Reading a minibinder interface with PhoB

The starting design is a 94-residue helical minibinder that lays its fifth helix, flanked by its fourth, against the phosphate regulon transcriptional regulatory protein PhoB from Katanobacteria.

Target: MANGRTILIIEDEAPAIFSISKALELSGYHVLQAFSAQEGARLALENHPDLIITDLVMPASSGMDVLKDLRRDIWGKNAKVIVFTNLSGDEHKANANKYQVDKYLIKTDTSLKDLTECVSQLLSDNDAKQP

Starting design: MSEIDKIAEEFKGLSPDEQYEALKKLLEEAKKNGGVKYYLELFQKLGLKALKSKKLYEIALEITEAYAEKSKDKEPKLAAYDAYFKMGQAMKKR

Computed backbone of the complex, before any changes:
Amino acid sequence: MANGRTILIIEDEAPAIFSISKALELSGYHVLQAFSAQEGARLALENHPDLIITDLVMPASSGMDVLKDLRRDIWGKNAKVIVFTNLSGDEHKANANKYQVDKYLIKTDTSLKDLTECVSQLLSDNDAKQP
Amino acid sequence: MSEIDKIAEEFKGLSPDEQYEALKKLLEEAKKNGGVKYYLELFQKLGLKALKSKKLYEIALEITEAYAEKSKDKEPKLAAYDAYFKMGQAMKKR
């Protein structure tokens, strides 16, 4: 199921980042945590995780800034991204999609089981790497 | 009415200090006995509105972790983390 894949979670709320991380670790993923947009962008560019999960609403900065910084980088142009946020509305989703996000999930509508299934599905699409 | 529904209704009537003591007892039981399914159902029914202080949020995290650490069934662990996640989301609605 999880083939040594690394997931970066960018989320300023400790309870959310904790429970999301635990759910993903239960599925066998290695999880990196960032509590700010700046830390998240740095860890993404340093570690090249297989998937990035980011909130959009953070007190000092926006997850849109993470997406912008990521897409300016040569590796980051193609990085897989799930936006996982309570920021609802077609405008916000459209804005995030301009940065080529793979999924836009609303926290209040999405169980952690749904999230881990979405992650598995996205990473399975990249399992086309053959020996 | 189920037993868990009666417990949740009684819990809502407790003062913040009484809620804290009740949750401390649940934590001790989770640590000793490996937790039981009813803790997860209780937290799912209680939600954000029943927990009136930041201390209650912290003790709920400890209960969730104690349950998850002792259960070897993936479904109970994932359900525990999801319940905790939802409680954390409800705190943002202040």

Binder helix 5 runs from target Leu26, past Ala23 and Leu112, toward Lys107 and Glu13, while helix 4 touches target Pro15 and Phe18. All structures and binding outcomes here are computational predictions, not experimental measurements. Each design is made from the current lead, initially the starting design, and compared with it. Edits always name binder residues.

What follows from p.Phe85Val, in helix 5, where the ring nestles among target Ala16, Ile20, Phe84, Lys107 and Leu112?

Prediction: The design underperforms badly in silico and cannot be placed reliably on the target. Valine is probably too short to fill this largely hydrophobic pocket.

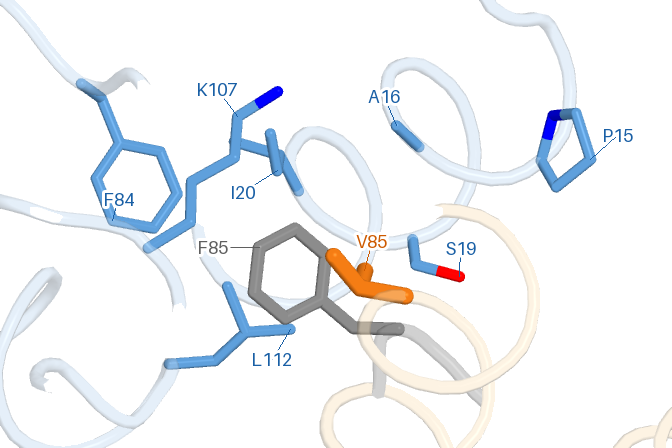
The p.Phe85Val edit near target Ile20, Phe84 and Leu112, with the old side chain gray, the new one orange and target residues blue. Each close-up shows one of several predicted models, with close polar atoms joined by dashes; some don't hold up in repeat predictions, and the text doesn't count them.

How does p.Tyr84Ile fare, replacing a helix 5 ring that rests on target Pro15 and Ser19?

Prediction: It outperforms in silico and becomes the current lead. Ile84 keeps both contacts and adds target Phe18, although binder Tyr57 and Leu61 lose theirs. A wholly nonpolar side chain may suit this patch better.

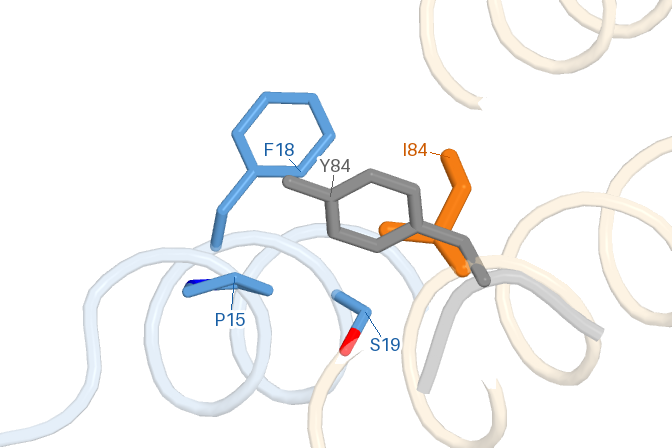
The p.Tyr84Ile edit with target Pro15, Phe18 and Ser19.

Lys92, in helix 5, touches target Glu13 and sits near the like charge of target Lys107. What does p.Lys92Arg do?

Prediction: The design underperforms in silico. Arg92 still meets Glu13 and avoids Lys107, but binder Glu65 and Ile84 leave target Phe18 as Tyr57 and Leu61 regain their contacts. The bulkier side chain may shift the binder unfavorably.

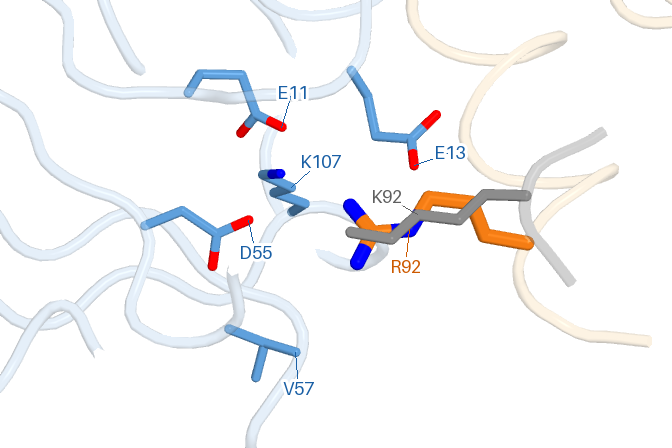
The p.Lys92Arg edit with target Glu13, Asp55 and Lys107.

Tyr81, midway along helix 5, leans against target Lys22. What comes of p.Tyr81Met?

Prediction: It underperforms by a wide margin in silico, with no dependable binding arrangement. Flexible methionine may be a poor substitute for tyrosine's flat, polar-tipped ring.

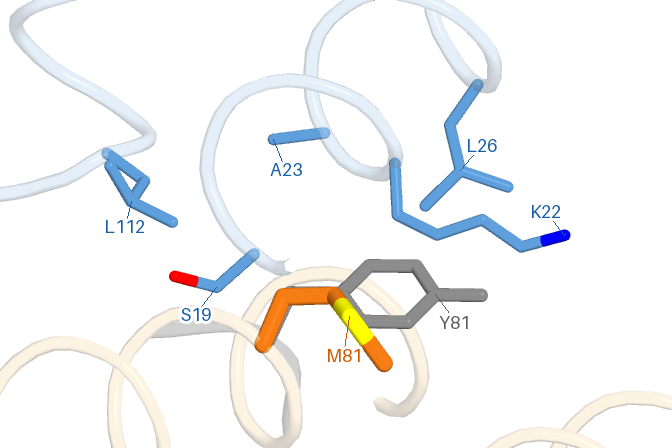
The p.Tyr81Met edit with target Lys22, Ala23 and Leu26.

What about p.Lys74Val, early in helix 5, where lysine touches target Leu26?

Prediction: The design performs about equally in silico, so the current lead stays. Val74 still meets Leu26, suggesting that a short hydrocarbon can replace lysine's stem here. Binder Glu65 loses target Phe18.

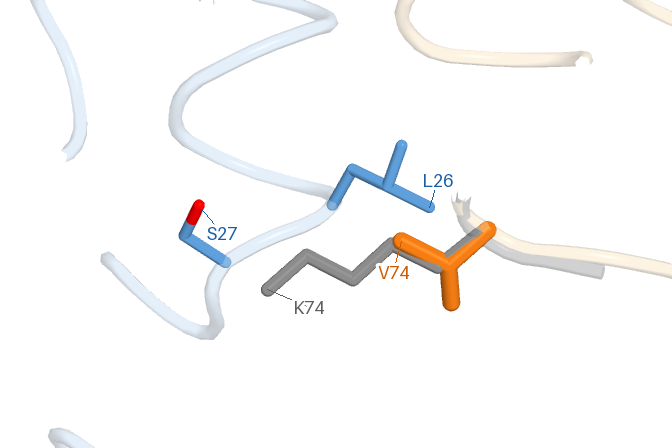
The p.Lys74Val edit with target Leu26 and Ser27.

Lys77, a turn further along, also touches target Leu26. How does p.Lys77Ile compare?

Prediction: This one underperforms in silico. Ile77 keeps Leu26, binder Tyr57 regains target Pro15, and binder Glu65 forms a salt bridge with target Lys22. However, Glu65 and Ile84 lose target Phe18, which may outweigh the gains.

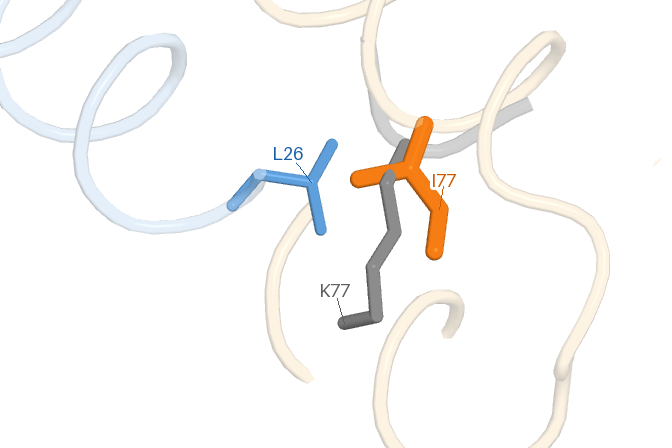
The p.Lys77Ile edit with target Leu26.

Leu78, in helix 5, fits against target Ala23, Leu112 and Lys113. What does p.Leu78Ile bring?

Prediction: In silico, it underperforms. Ile78 adds target Leu26, but binder Ile84 loses target Phe18 and Ser19, and binder Glu65 also leaves Phe18. Branching nearer the backbone may change how the helix sits.

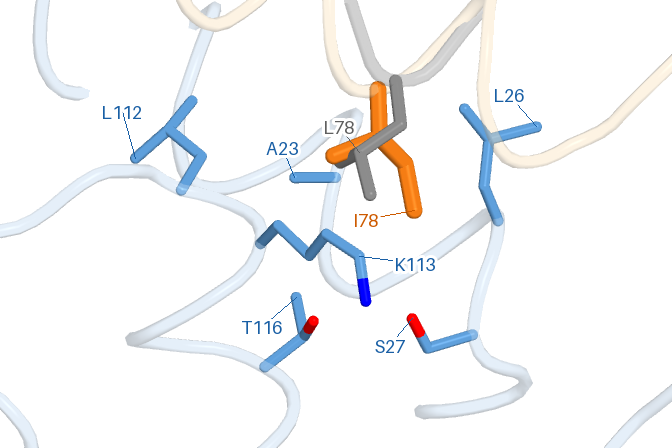
The p.Leu78Ile edit with target Ala23, Leu26, Leu112 and Lys113.

What happens when p.Glu75Arg and p.Tyr81Phe are combined in helix 5? Glu75 has no lasting target contact, and Tyr81 meets target Lys22.

Prediction: The pair underperforms severely in silico. Phe81 retains Lys22, Arg75 stays clear of the target and binder Tyr57 regains target Pro15, so contacts do not explain the drop. The lost hydroxyl, the reversed charge or both could be responsible.

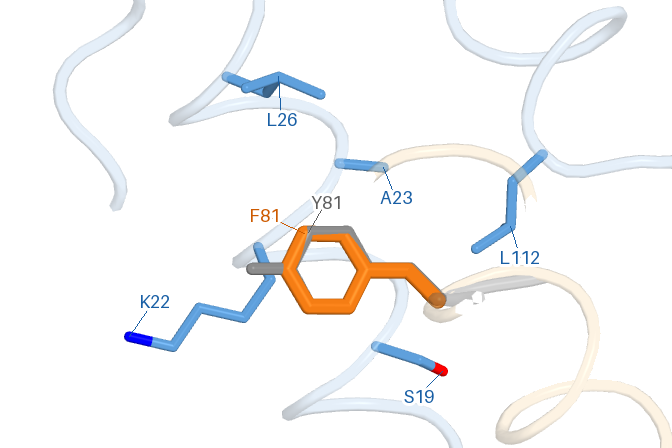
The p.Tyr81Phe edit with target Ser19, Lys22 and Leu26.

How do p.Glu75Gln, p.Tyr81Glu, p.Phe85Tyr and p.Gln89Tyr fare together? Glu75 is off the interface, Tyr81 meets target Lys22, Phe85 fills the pocket, and Gln89 hydrogen-bonds to target Asn86 while touching Lys107.

Prediction: The design greatly underperforms in silico, and its placement is uncertain. Losing the ring at 81 or pushing a hydroxyl into the pocket could hurt, but no single edit can be blamed.

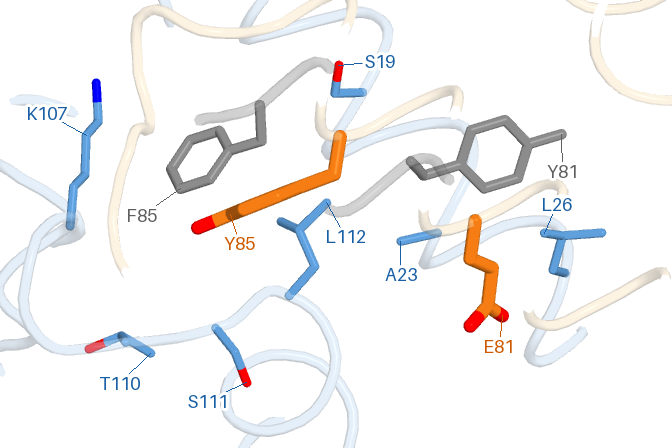
The p.Phe85Tyr and p.Tyr81Glu edits with target Ser19, Ala23, Lys107 and Leu112.

Neither Lys49 in helix 3 nor Leu61 in helix 4 consistently touches the target in the current lead. What follows from p.Lys49Asn with p.Leu61Gln?

Prediction: The combination outperforms in silico, and both edits carry forward. Gln61 reaches target Pro15, while Asn49 stays away. Glutamine may suit a partly exposed rim, though this design cannot separate the edits.

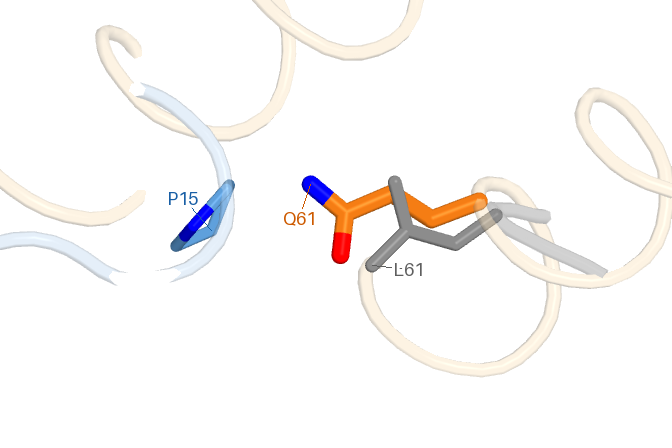
The p.Leu61Gln edit with target Pro15.

What does p.Tyr81Asn do to the current lead, where the tyrosine still lies against target Lys22?

Prediction: It underperforms heavily in silico, yielding no trustworthy complex. Asparagine is polar but small, so, as with methionine, the missing tyrosine shape is a plausible cause.

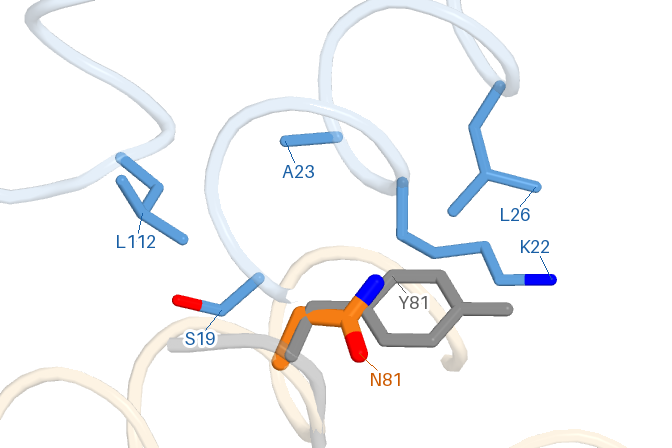
The p.Tyr81Asn edit with target Lys22, Ala23 and Leu26.

What comes of p.Tyr57Ile, p.Glu65Asp and p.Tyr67Leu in helix 4, together with p.Ile84Phe? Neither tyrosine holds a target contact, Glu65 touches target Phe18, and Ile84 meets target Phe18 and Ser19.

Prediction: This design outperforms in silico and becomes the current lead. Ile57 reaches target Pro15, binder Phe84 covers Pro15 and Phe18, and Asp65 keeps Phe18 while forming a salt bridge with target Lys22. Leu67 stays clear. Binder Gln61 moves from Pro15 to Phe18, joined by binder Thr64 and Tyr81. Fuller coverage of this nonpolar patch probably helps, but the credit belongs to the set.

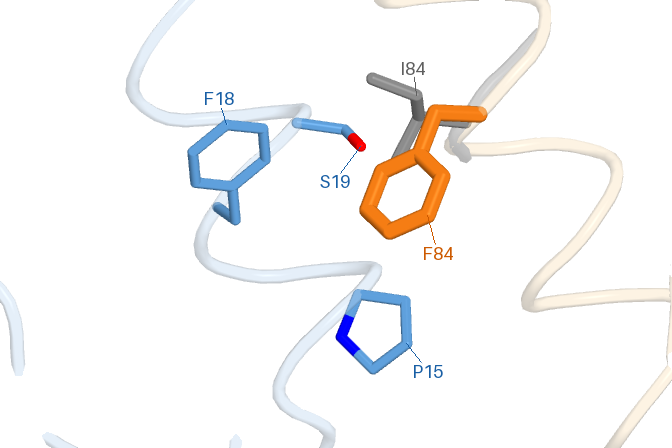
The p.Ile84Phe edit with target Pro15, Phe18 and Ser19.

Asn49, in helix 3, makes no persistent target contact. How does reverting it with p.Asn49Lys compare?

Prediction: The reversion underperforms in silico. Lys49 also stays clear, and binder Leu48 gains target Pro15. Contacts do not explain the result, which suggests an indirect benefit from asparagine.

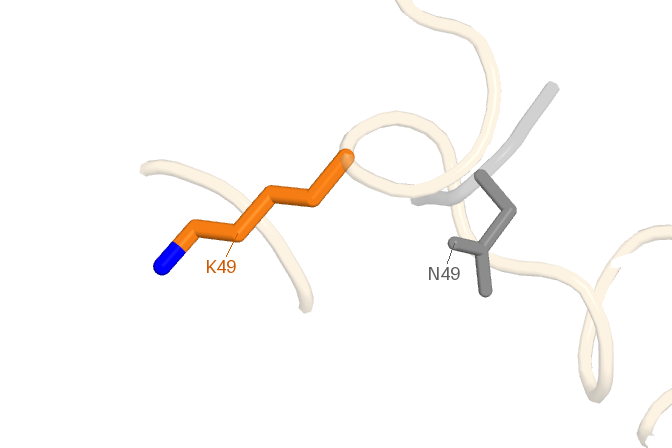
The p.Asn49Lys edit, with the old binder laid onto the new pose and no target residue close enough to draw.

Lys74 now touches target Leu26 and hydrogen-bonds to target Ser27. What does p.Lys74Arg do?

Prediction: It underperforms the current lead in silico. Arg74 keeps the hydrogen bond but loses Leu26, and binder Ile57 leaves target Pro15. Since valine kept Leu26 and held level earlier, the nonpolar contact may matter more.

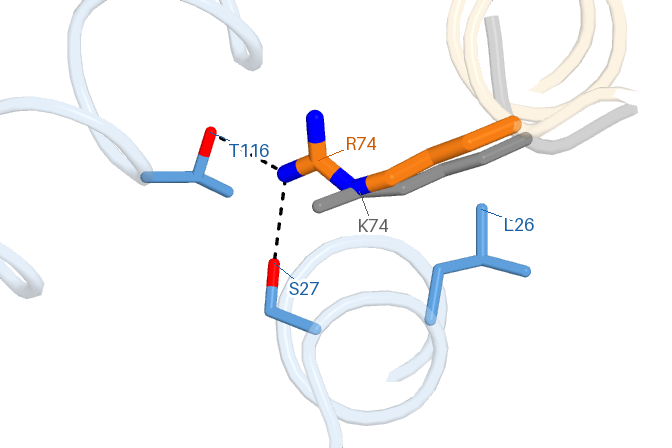
The p.Lys74Arg edit with target Leu26, Ser27 and Thr116.

Lys86, in helix 5, only grazes target Ser111. What is the effect of p.Lys86Glu?

Prediction: The design underperforms in silico. Glu86 makes no lasting target contact, and a backbone hydrogen bond between binder Phe85 and target Ser19 disappears. Reversing the charge may unsettle the neighboring pocket residue.

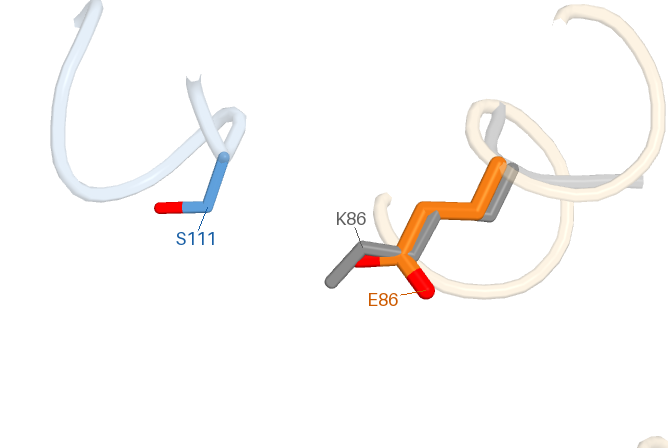
The p.Lys86Glu edit with target Ser111.

How do p.Lys74Ile, p.Tyr81His, p.Lys86Arg and p.Lys93Arg fare together? On the target, Lys74 meets Leu26 and Ser27, Tyr81 spans Phe18, Lys22 and Leu26, Lys86 brushes Ser111, and Lys93 brushes Thr108.

Prediction: They underperform sharply in silico. Ile74 keeps only Leu26, His81 keeps only Lys22, and binder Thr64 and Asp65 leave target Phe18. Arg86 hydrogen-bonds to the backbone of target Thr110, and Arg93 still brushes Thr108. Losing Tyr81 is a likely contributor, though not isolated here.

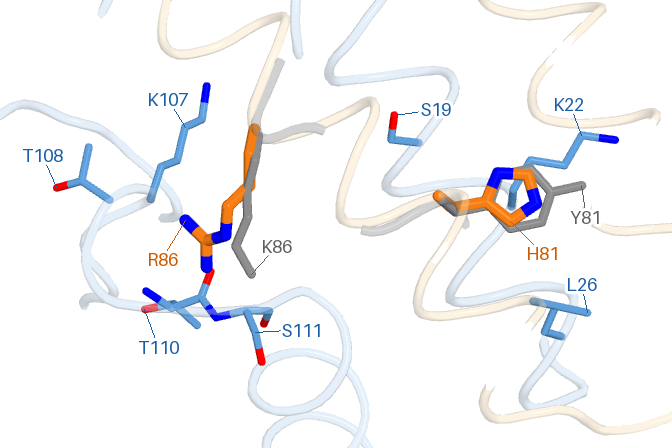
The p.Tyr81His and p.Lys86Arg edits with target Lys22, Leu26, Thr110 and Ser111.

What about p.Lys74Phe, p.Phe84Tyr, p.Phe85Pro and p.Lys93Arg? The lysines sit as just described, binder Phe84 covers target Pro15 and Phe18, and Phe85 fills the pocket and hydrogen-bonds through its backbone to target Ser19.

Prediction: The design underperforms markedly in silico, with no credible docking. Proline would be expected to vacate the pocket and distort helix 5, although the other edits may contribute.

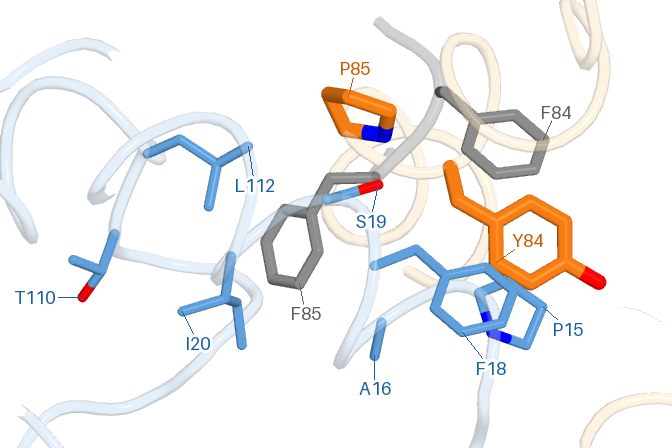
The p.Phe85Pro and p.Phe84Tyr edits with target Pro15, Phe18, Ile20 and Leu112.

Leu51 lies in a binder loop without sustained target contact. What does p.Leu51Lys bring?

Prediction: It outperforms in silico and becomes the current lead. Lys51 also stays off the target, while binder Thr64 and Asp65 lose target Phe18 and the salt bridge to target Lys22 disappears. Contacts do not explain the gain; lysine may simply suit a water-facing loop.

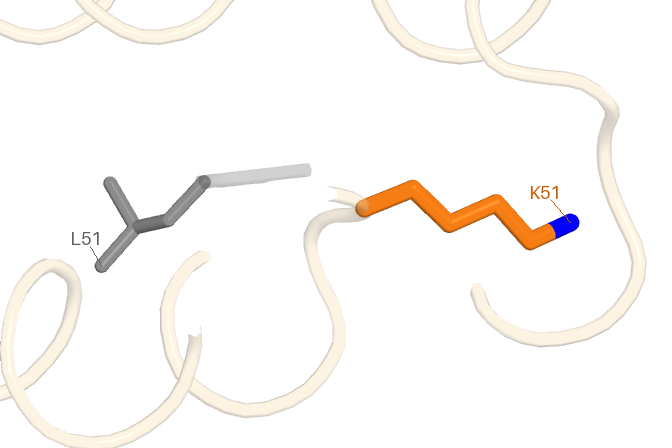
The p.Leu51Lys edit, with the old binder laid onto the new pose and no target residue close enough to draw.

This design is the best overall and far outperforms the start in silico, with a confidently modelled interface. It carries p.Lys49Asn, p.Leu51Lys, p.Tyr57Ile, p.Leu61Gln, p.Glu65Asp, p.Tyr67Leu and p.Tyr84Phe.

Final design: MSEIDKIAEEFKGLSPDEQYEALKKLLEEAKKNGGVKYYLELFQKLGLNAKKSKKLIEIAQEITDALAEKSKDKEPKLAAYDAFFKMGQAMKKR

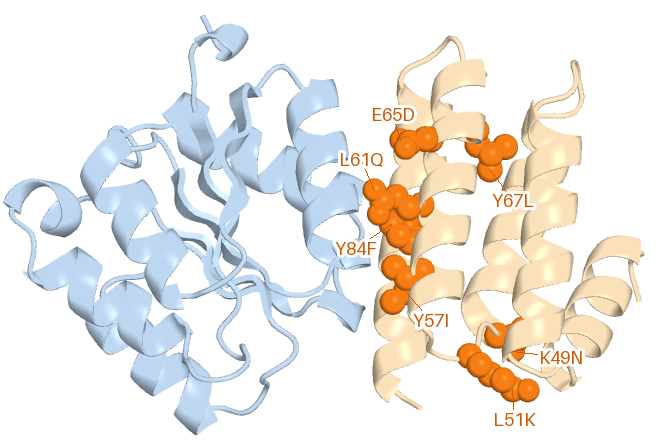
The final complex, with the target pale blue, the binder pale orange and side chains that differ from the start as orange spheres.

Against this target, the predictions favor a helix anchored by phenylalanine at binder position 85, in the pocket around target Ile20 and Leu112, and tyrosine at 81, against target Lys22. They favor leucine at 78 beside target Ala23, and a nonpolar residue at 84 over target Pro15 and Phe18, flanked by binder Ile57 and Gln61. Binder Lys74 and Lys77 cover target Leu26, with valine tolerated at 74.

Polar contacts complete the modelled site: binder Asp82 to the backbone of target Leu112, Gln89 to target Asn86, and Lys92 to target Glu13. Away from the interface, the binder does better with asparagine at 49 and lysine at 51. The predictions disfavor replacing Tyr81 or Phe85 most strongly, and also argue against isoleucine at 77 or 78, arginine at 74 or 92, and glutamate at 86.